# Antibody swaps against Alteromonas TusB

The target is the sulfurtransferase complex subunit TusB from Alteromonas: MLILITHPHLSSADKSLLSATIKQSTFVAVVCIGDGVYAPMLNHALFEALLTSTTGNIELCALKDDMATRGANSVQGIKPISNQDFAVLSSAHQQWVTL

The starting binder is an antibody Fv: VH: EVKLDETGGGLVQPGRPMKLSCVASGFDFDAYLQNWVRQSPEKGLEWVAQIENYELDYETYYSDSVKGRFTISRDDSKSSVYLQMNNLRAEDMGIYYCTSISYKDHYWGQGTLVTVSA VL: DVVMTQTPLSLPVSLGDQASISCRSSQSSQGRFNGPNLHWYLQKPGQSPKLLIYKASNRASGVPDRFSGSGSGTDFTLKISRVEAEDLGVYFCSQWLNNRQTFGGGTKLEIK

Co-folded model of the target and the binder:
């Protein structure tokens, strides 16, 4: 399952959908794109839980070009990736959810 | 100062229940994942149970050896995590630690001894 | 089920020696872009375990730089560049995978 985070703030409904998706999937890639590259800093408790990776194999990534354009700080454990890396991740997953 | 204080251990007969408690202080308990890990001379360190933080809906996970008999819970208002142990067996004997886990901080309590004896 | 294998089981050293401890998992916790969910703990005599290294290679707060972790995939190593008396005890590796934590059997670091 590929989960795209495109907004800096996640609603309660967004977080519930993310939790349900992780529970139902054996492998999840969470990619922060656009304004979503701010989300790791702004949703601390959520990303702490995701970063411990206790819910399965969860990859946490952010597009490095989007971070650079916005001056968004890196967060330990969130992997900055290229557009080519994103294309590889998107091709590896048949289903997408955008938040 | 970070502290995790386990209580509730002691001697219990096989088949009987016991409840462990752990009270935390000195960190943002609500954001951390909470676990129980036990230690015995025969099996070493063995993970028992986990409960997620509120952002992941407090989801619970159990080792196969305790599933159906043990229940983990937490009360964030009291910075506390609990382990209800039902139908205790000799193989459940050991020192039980509560642990609070974040990406880079893994805190352990001092442990509480559980002895299962007829 | 994940099996964690540590070697050696016992590691006798003299103070000031370099020490090296191996951990092998039967199943990788490493993703395509994210590193392994593997950690090292030290349990000193009469104490509970304490975190030394998180995510294979990152030193926990307050851990001296003589400790270093390395490895990827299924093979990991903890090195102590110059053993001090306070380093004695049992070292454990641990991995999180599929919502389960698994521990190695431990390596006892002791004086010759």
């Amino acid at each position: 399952m590929l989960i795209l985070i495109t907004h800096p703030h996640l609603s309660s409904a967004d977080k519930s959908l993310l939790s349900a998706t992780i529970k139902q999937s054996t492998f999840v890639a969470v990619v922060c794109i656009g304004d979503g590259v701010y989300a790791p800093m702004l949703n601390h408790a959520l990303f702490e839980a995701l970063l411990t990776s206790t819910t399965g194999n969860i990859e946490l990534c952010a597009l490095k070009d989007d971070m650079a354009t916005r001056g968004a700080n890196s967060v330990q454990g969130i992997k900055p990736i290229s557009n080519q890396d994103f294309a590889v991740l998107s091709s590896a997953h048949q289903q997408w959810v955008t938040l | 100062e970070v502290k995790l204080d386990e209580t509730g251990g002691g001697l219990v007969q096989p088949g009987r229940p016991m409840k462990l408690s752990c009270v935390a202080s000195g960190f943002d308990f609500d954001a951390y994942l909470q676990n129980w890990v036990r230690q015995s001379p025969e099996k070493g360190l063995e993970w028992v149970a986990q409960i997620e933080n509120y952002e992941l809906d407090y989801e619970t996970y159990y080792s196969d050896s305790v599933k159906g008999r043990f229940t983990i819970s937490r009360d964030d208002s009291k910075s506390s995590v609990y382990l209800q142990m039902n139908n205790l067996r000799a193989e459940d004997m050991g020192i039980y630690y509560c642990t609070s886990i974040s990406y880079k901080d893994h805190y352990w309590g001092q442990g509480t001894l559980v002895t299962v004896s007829a | 089920d994940v099996v964690m294998t540590q070697t050696p089981l016992s590691l006798p050293v003299s103070l000031g020696d370099q020490a090296s401890i191996s951990c092998r998992s039967s199943q990788s916790s490493q993703g395509r872009f994210n590193g392994p969910n593997l950690h090292w703990y030290l349990q000193k005599p009469g104490q509970s375990p304490k975190l030394l290294i998180y995510k294979a290679s990152n030193r926990a707060s307050g851990v001296p730089d003589r400790f270093s972790g390395s490895g990827s995939g299924t093979d990991f190593t903890l090195k102590i560049s110059r053993v001090e008396a306070e380093d004695l005890g049992v070292y454990f590796c641990s991995q999180w995978l599929n919502n389960r934590q698994t521990f190695g059997g431990g390596t006892k670091l002791e004086i010759k």

HC and LC mark the antibody's heavy and light chains, each numbered sequentially. Every structure and binding effect here comes from computation, not experiment.

The site centers on a target helix and the loop after it, from Ala45 to Asn57. The HC loops lie along this helix, and acidic CDR-H2 residues reach target Lys15 and Lys23. CDR-L3 meets the loop at Thr54 and Thr55, while CDR-L1 follows the target strand around Glu59. Each design is compared with the parent, the best design so far.

## 1. LC Asn99 to Ser

Swapping LC Asn99 to Ser leaves the ranking about the same. In CDR-L3, serine keeps the backbone hydrogen bond to target Thr54 but gives up asparagine's packing against Thr54 and Thr55 and its bond to the Thr55 backbone. Those contacts seem to add little. The parent stays.

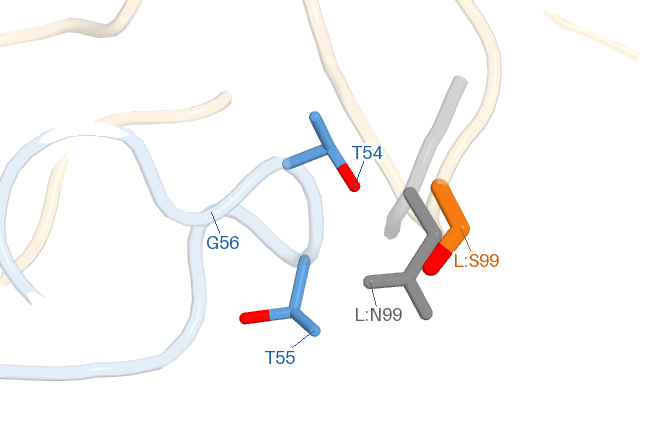
LC Asn99 to Ser, with the old side chain gray, the new one orange and target Thr54, Thr55 and Gly56 blue. These views use one predicted model apiece and draw its polar contacts as dashes; the description keeps to bonds found in a majority of the models.

## 2. HC Glu52 to Leu and HC Ser102 to Asp

With HC Glu52 to Leu and HC Ser102 to Asp, the design scores level with the parent. Both original residues only graze the target. Leucine finds no lasting contact, and aspartate brings a negative charge near target Glu48. New contacts elsewhere, including HC Ile101 against target Thr52, may offset that repulsion. Neither swap is kept.

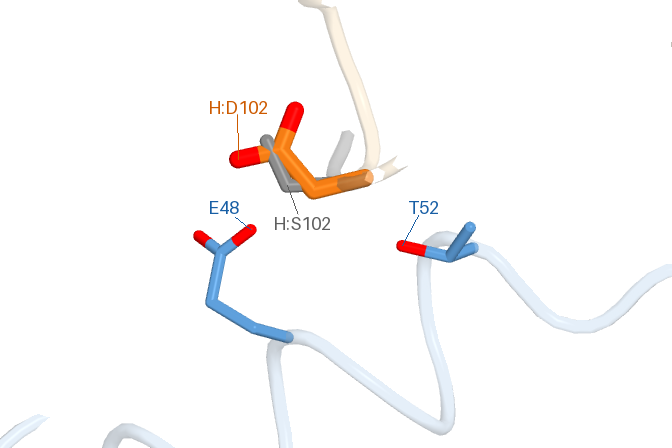
HC Ser102 to Asp beside target Glu48 and Thr52.

## 3. HC Asn53 to His and LC Arg32 to Glu

Pairing HC Asn53 to His with LC Arg32 to Glu leaves predicted affinity essentially unchanged. Histidine trades a hydrogen bond to the target Ala45 backbone for packing against Ala45 and Ala49. LC position 32 still bonds to target Glu59 through its own backbone, which may explain why charge reversal is tolerated. The parent is retained.

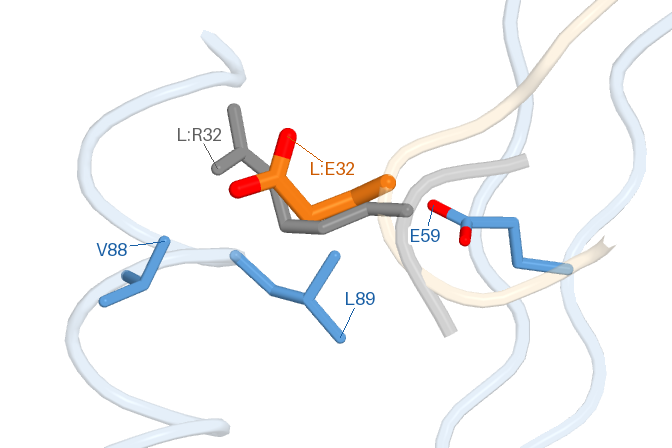
LC Arg32 to Glu with target Glu59, Val88 and Leu89.

## 4. HC Tyr103 to Met

HC Tyr103 to Met ranks alongside the parent and is not adopted. At this CDR-H3 position, methionine preserves the backbone bond to target Glu48 and rests against Leu51 and Gln76, though no longer Gly77. A long nonpolar side chain can apparently stand in for the ring.

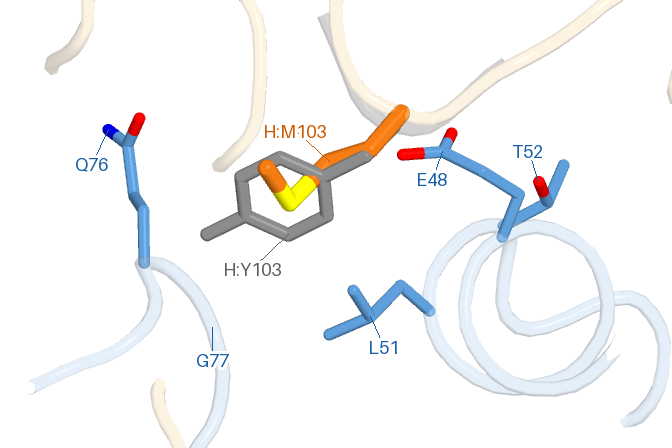
HC Tyr103 to Met among target Glu48, Leu51, Gln76 and Gly77.

## 5. LC Leu97 to Tyr

The prediction hardly moves for LC Leu97 to Tyr. Leucine only brushes target Asn57, and tyrosine does no more with Thr54 and Asn57. The added bulk seems to find nothing to fill at this edge of CDR-L3, and leucine stays.

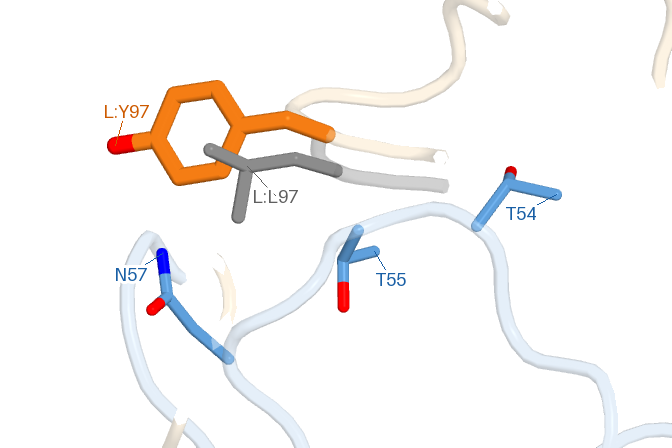
LC Leu97 to Tyr near target Thr54, Thr55 and Asn57.

## 6. LC Gly31 to Leu and LC Phe33 to His

The design combining LC Gly31 to Leu and LC Phe33 to His comes out ahead in the prediction. Where glycine scarcely reaches target Glu59, leucine lies across Gly56, Asn57, Ile58 and Glu59. Histidine keeps phenylalanine's backbone bond to Glu59 and its seat against target Cys61, Lys79, Ile81, Asp85 and Leu89, and adds packing with Glu59. Nearby, LC Asn98 and Asn99 gain hydrogen bonds to target Thr55 and Thr54, respectively.

Fuller coverage of the loop and strand plausibly explains the gain, although neither swap can be credited alone. Both enter the new parent.

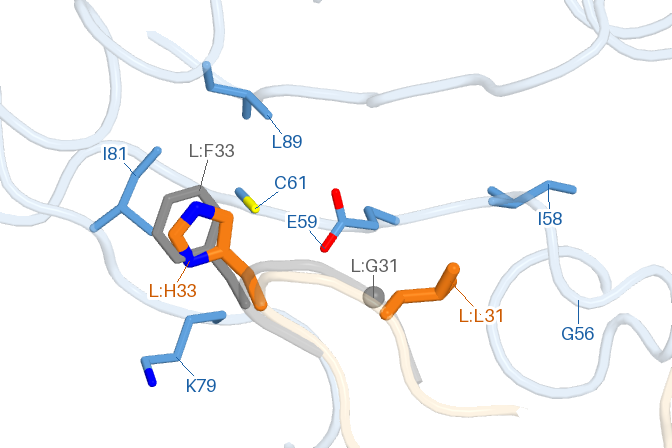
LC Gly31 to Leu and LC Phe33 to His with target Gly56, Ile58, Glu59, Cys61, Lys79, Ile81 and Leu89.

## 7. LC Asn34 to Glu

LC Asn34 to Glu scores below the parent and is dropped. This CDR-L1 asparagine hydrogen-bonds to the backbone of target Leu60 and Gly77, whereas glutamate only skims the strand. A carboxylate cannot donate hydrogen bonds as an amide does, and target Glu59 may repel it. Neighboring LC His33 also loses contact with target Ile81 and Asp85.

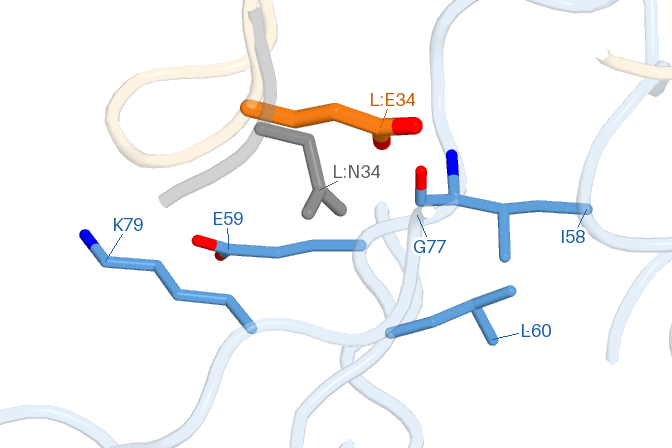
LC Asn34 to Glu beside target Glu59, Leu60 and Gly77.

## 8. LC Asn34 to Gln

For LC Asn34 to Gln, predicted affinity is about that of the parent. Glutamine loses the bond to target Gly77 but keeps the one to Leu60, and its backbone bonds to Glu59. Since glutamine and glutamate are similar in size, the neutral amide appears to matter more than length. Asparagine remains.

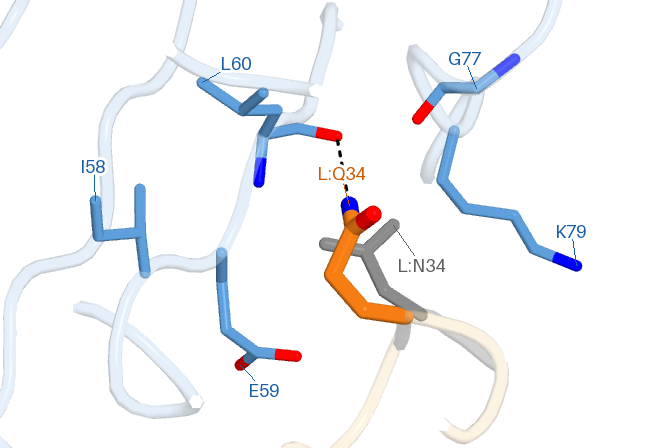
LC Asn34 to Gln beside target Glu59, Leu60 and Gly77.

## 9. HC Tyr103 to Gly

Changing HC Tyr103 to Gly gives a design that ranks worse. Packing against target Leu51, Gln76 and Gly77 disappears, along with the backbone bond to Glu48 and the LC hydrogen bonds to Gln76 and Gly77. Taken with the methionine result, this suggests that the position needs bulk, perhaps also to steady the neighboring LC contacts. Tyrosine stays.

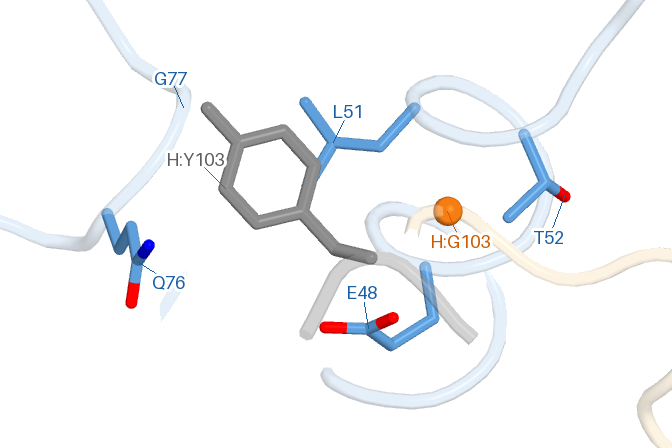
HC Tyr103 to Gly among target Glu48, Leu51, Thr52, Gln76 and Gly77.

## 10. LC Asn58 to Leu

LC Asn58 to Leu makes no appreciable difference to the ranking. A hydrogen bond from CDR-L2 to target Gln76 gives way to a glancing contact, so that bond looks dispensable. The swap is not carried forward.

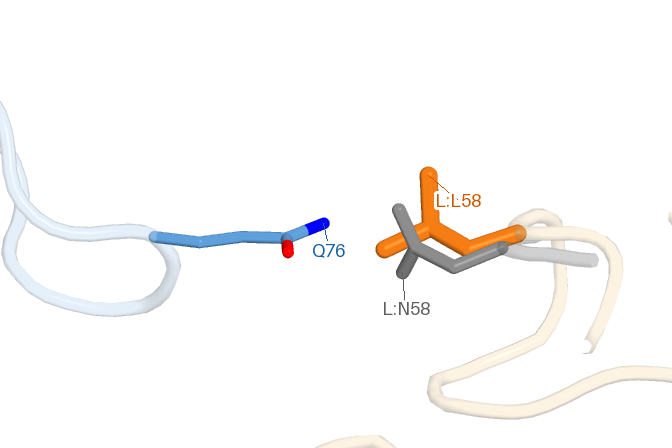
LC Asn58 to Leu next to target Gln76.

## 11. HC Asn53 to Val

Predicted affinity is higher with HC Asn53 to Val. In the current parent, asparagine makes only faint contact with target Ala45 and Ala49, while valine settles against Ala49. HC Tyr103 gains a backbone bond to target Thr52, and HC Glu55 loses its salt bridge to target Lys15.

A compact nonpolar side chain may suit this alanine-lined helix face. Histidine also reaches Ala49 in design 3, with no gain for that pair of swaps, so the contact alone may not be the explanation. Valine joins the parent.

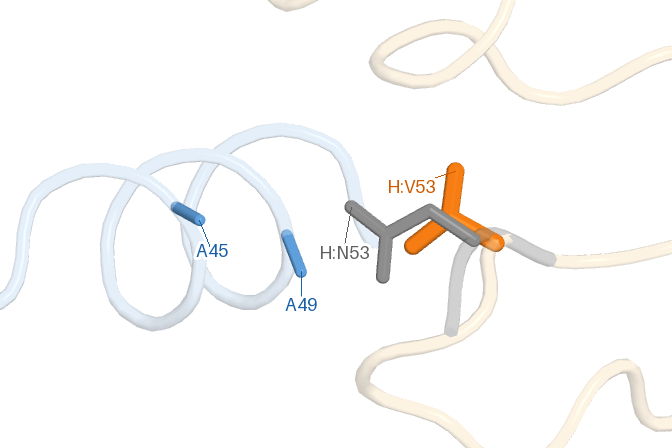
HC Asn53 to Val facing target Ala45 and Ala49.

## 12. HC Asp57 to Pro and LC Tyr54 to Phe

Together, HC Asp57 to Pro and LC Tyr54 to Phe come out behind in the prediction. Proline removes aspartate's hydrogen bond to target Ser19 and its salt bridge with Lys23, and may constrain CDR-H2. Phenylalanine lacks the hydroxyl that links the framework tyrosine to target Gln76. Either loss could contribute, and both swaps are discarded.

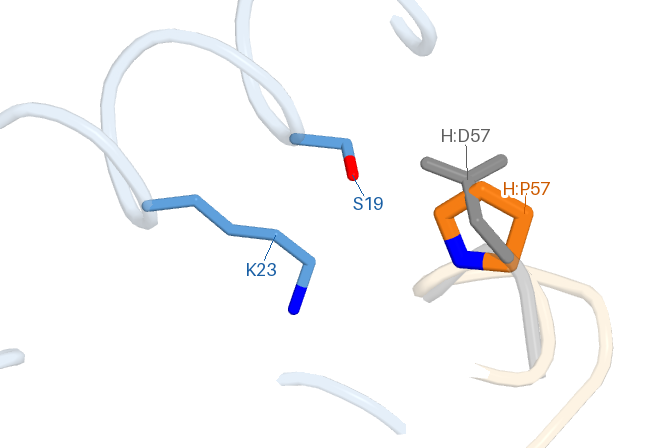
HC Asp57 to Pro near target Ser19 and Lys23.

## 13. LC Tyr54 to Pro

LC Tyr54 to Pro scores about even with the parent, which stays. Proline makes no persistent target contact, so the bond to Gln76 again vanishes, here without evident cost. This points toward HC Asp57 to Pro as the likelier liability in design 12, though that swap is not tested alone.

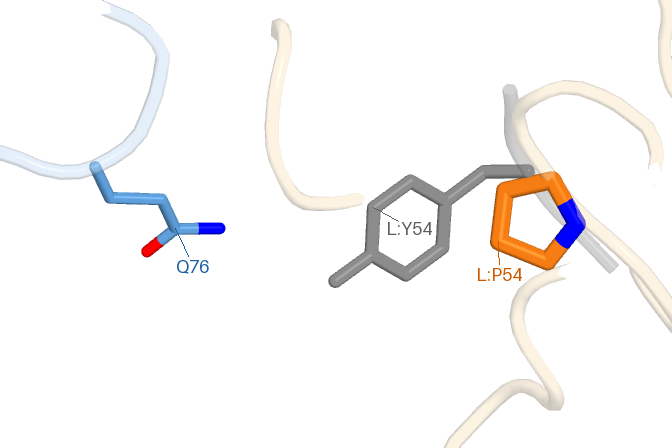
LC Tyr54 to Pro near target Gln76.

## 14. LC Asn58 to Pro

The ranking holds steady with LC Asn58 to Pro. By now asparagine only grazes target Gln76, and proline does the same, consistent with a peripheral position. The parent is unchanged.

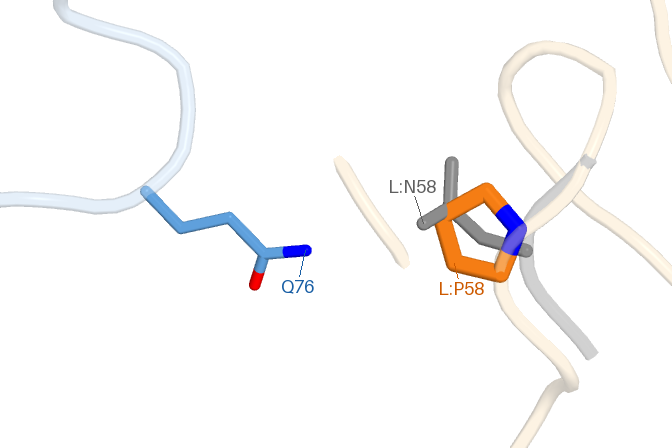
LC Asn58 to Pro next to target Gln76.

## 15. HC Leu33 to Phe

HC Leu33 to Phe scores above the parent and is kept. In CDR-H1, leucine contacts target Thr52, while the ring spans both Thr52 and Ser53. HC Ile101 also closes against Thr52 and HC Leu56 gains a backbone bond to target Lys23, although HC Val53 loses its packing with Ala49. The broader side chain probably fits the end of the helix more fully.

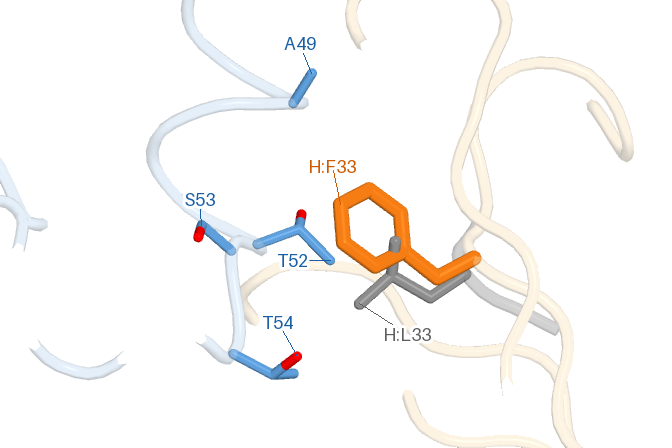
HC Leu33 to Phe with target Ala49, Thr52, Ser53 and Thr54.

## The resulting design

The best design overall is: VH: EVKLDETGGGLVQPGRPMKLSCVASGFDFDAYFQNWVRQSPEKGLEWVAQIEVYELDYETYYSDSVKGRFTISRDDSKSSVYLQMNNLRAEDMGIYYCTSISYKDHYWGQGTLVTVSA VL: DVVMTQTPLSLPVSLGDQASISCRSSQSSQLRHNGPNLHWYLQKPGQSPKLLIYKASNRASGVPDRFSGSGSGTDFTLKISRVEAEDLGVYFCSQWLNNRQTFGGGTKLEIK

It carries LC Gly31 to Leu, LC Phe33 to His, HC Asn53 to Val and HC Leu33 to Phe. It ranks far better than the start, and its interface is predicted with confidence.

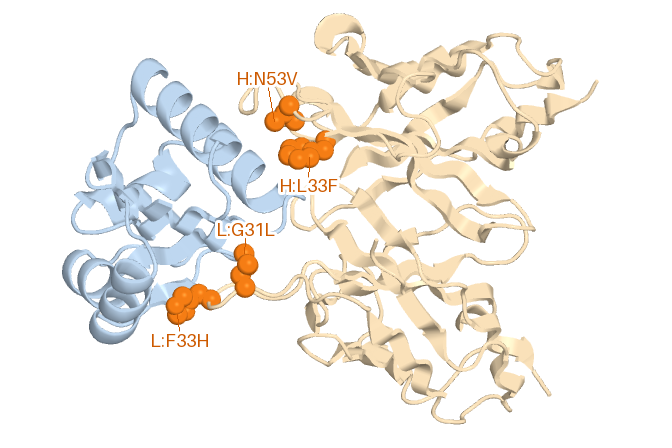
The final complex, with the target pale blue, the binder pale orange and side chains that differ from the start as orange spheres.

## What TusB wants from a binder

The predictions favor fuller packing along the target's helix, loop and strand. That means an aromatic ring at HC 33 over target Thr52 and Ser53, a compact nonpolar residue at HC 53, and a large side chain, tyrosine or methionine, at HC 103 against target Leu51 and Gln76. Around target Glu59, they favor LC Leu31 paired with LC His33, and a neutral amide at LC 34 to bond with the target backbone.

The modelled interface also keeps acidic HC Asp57 and HC Glu59 beside target Lys23, and CDR-L3 backbone bonds to target Thr54 and Thr55. Single swaps at LC 54, 58, 97 and 99 make little predicted difference. The predictions argue against glycine at HC 103, glutamate at LC 34 and, less certainly, proline in place of HC Asp57.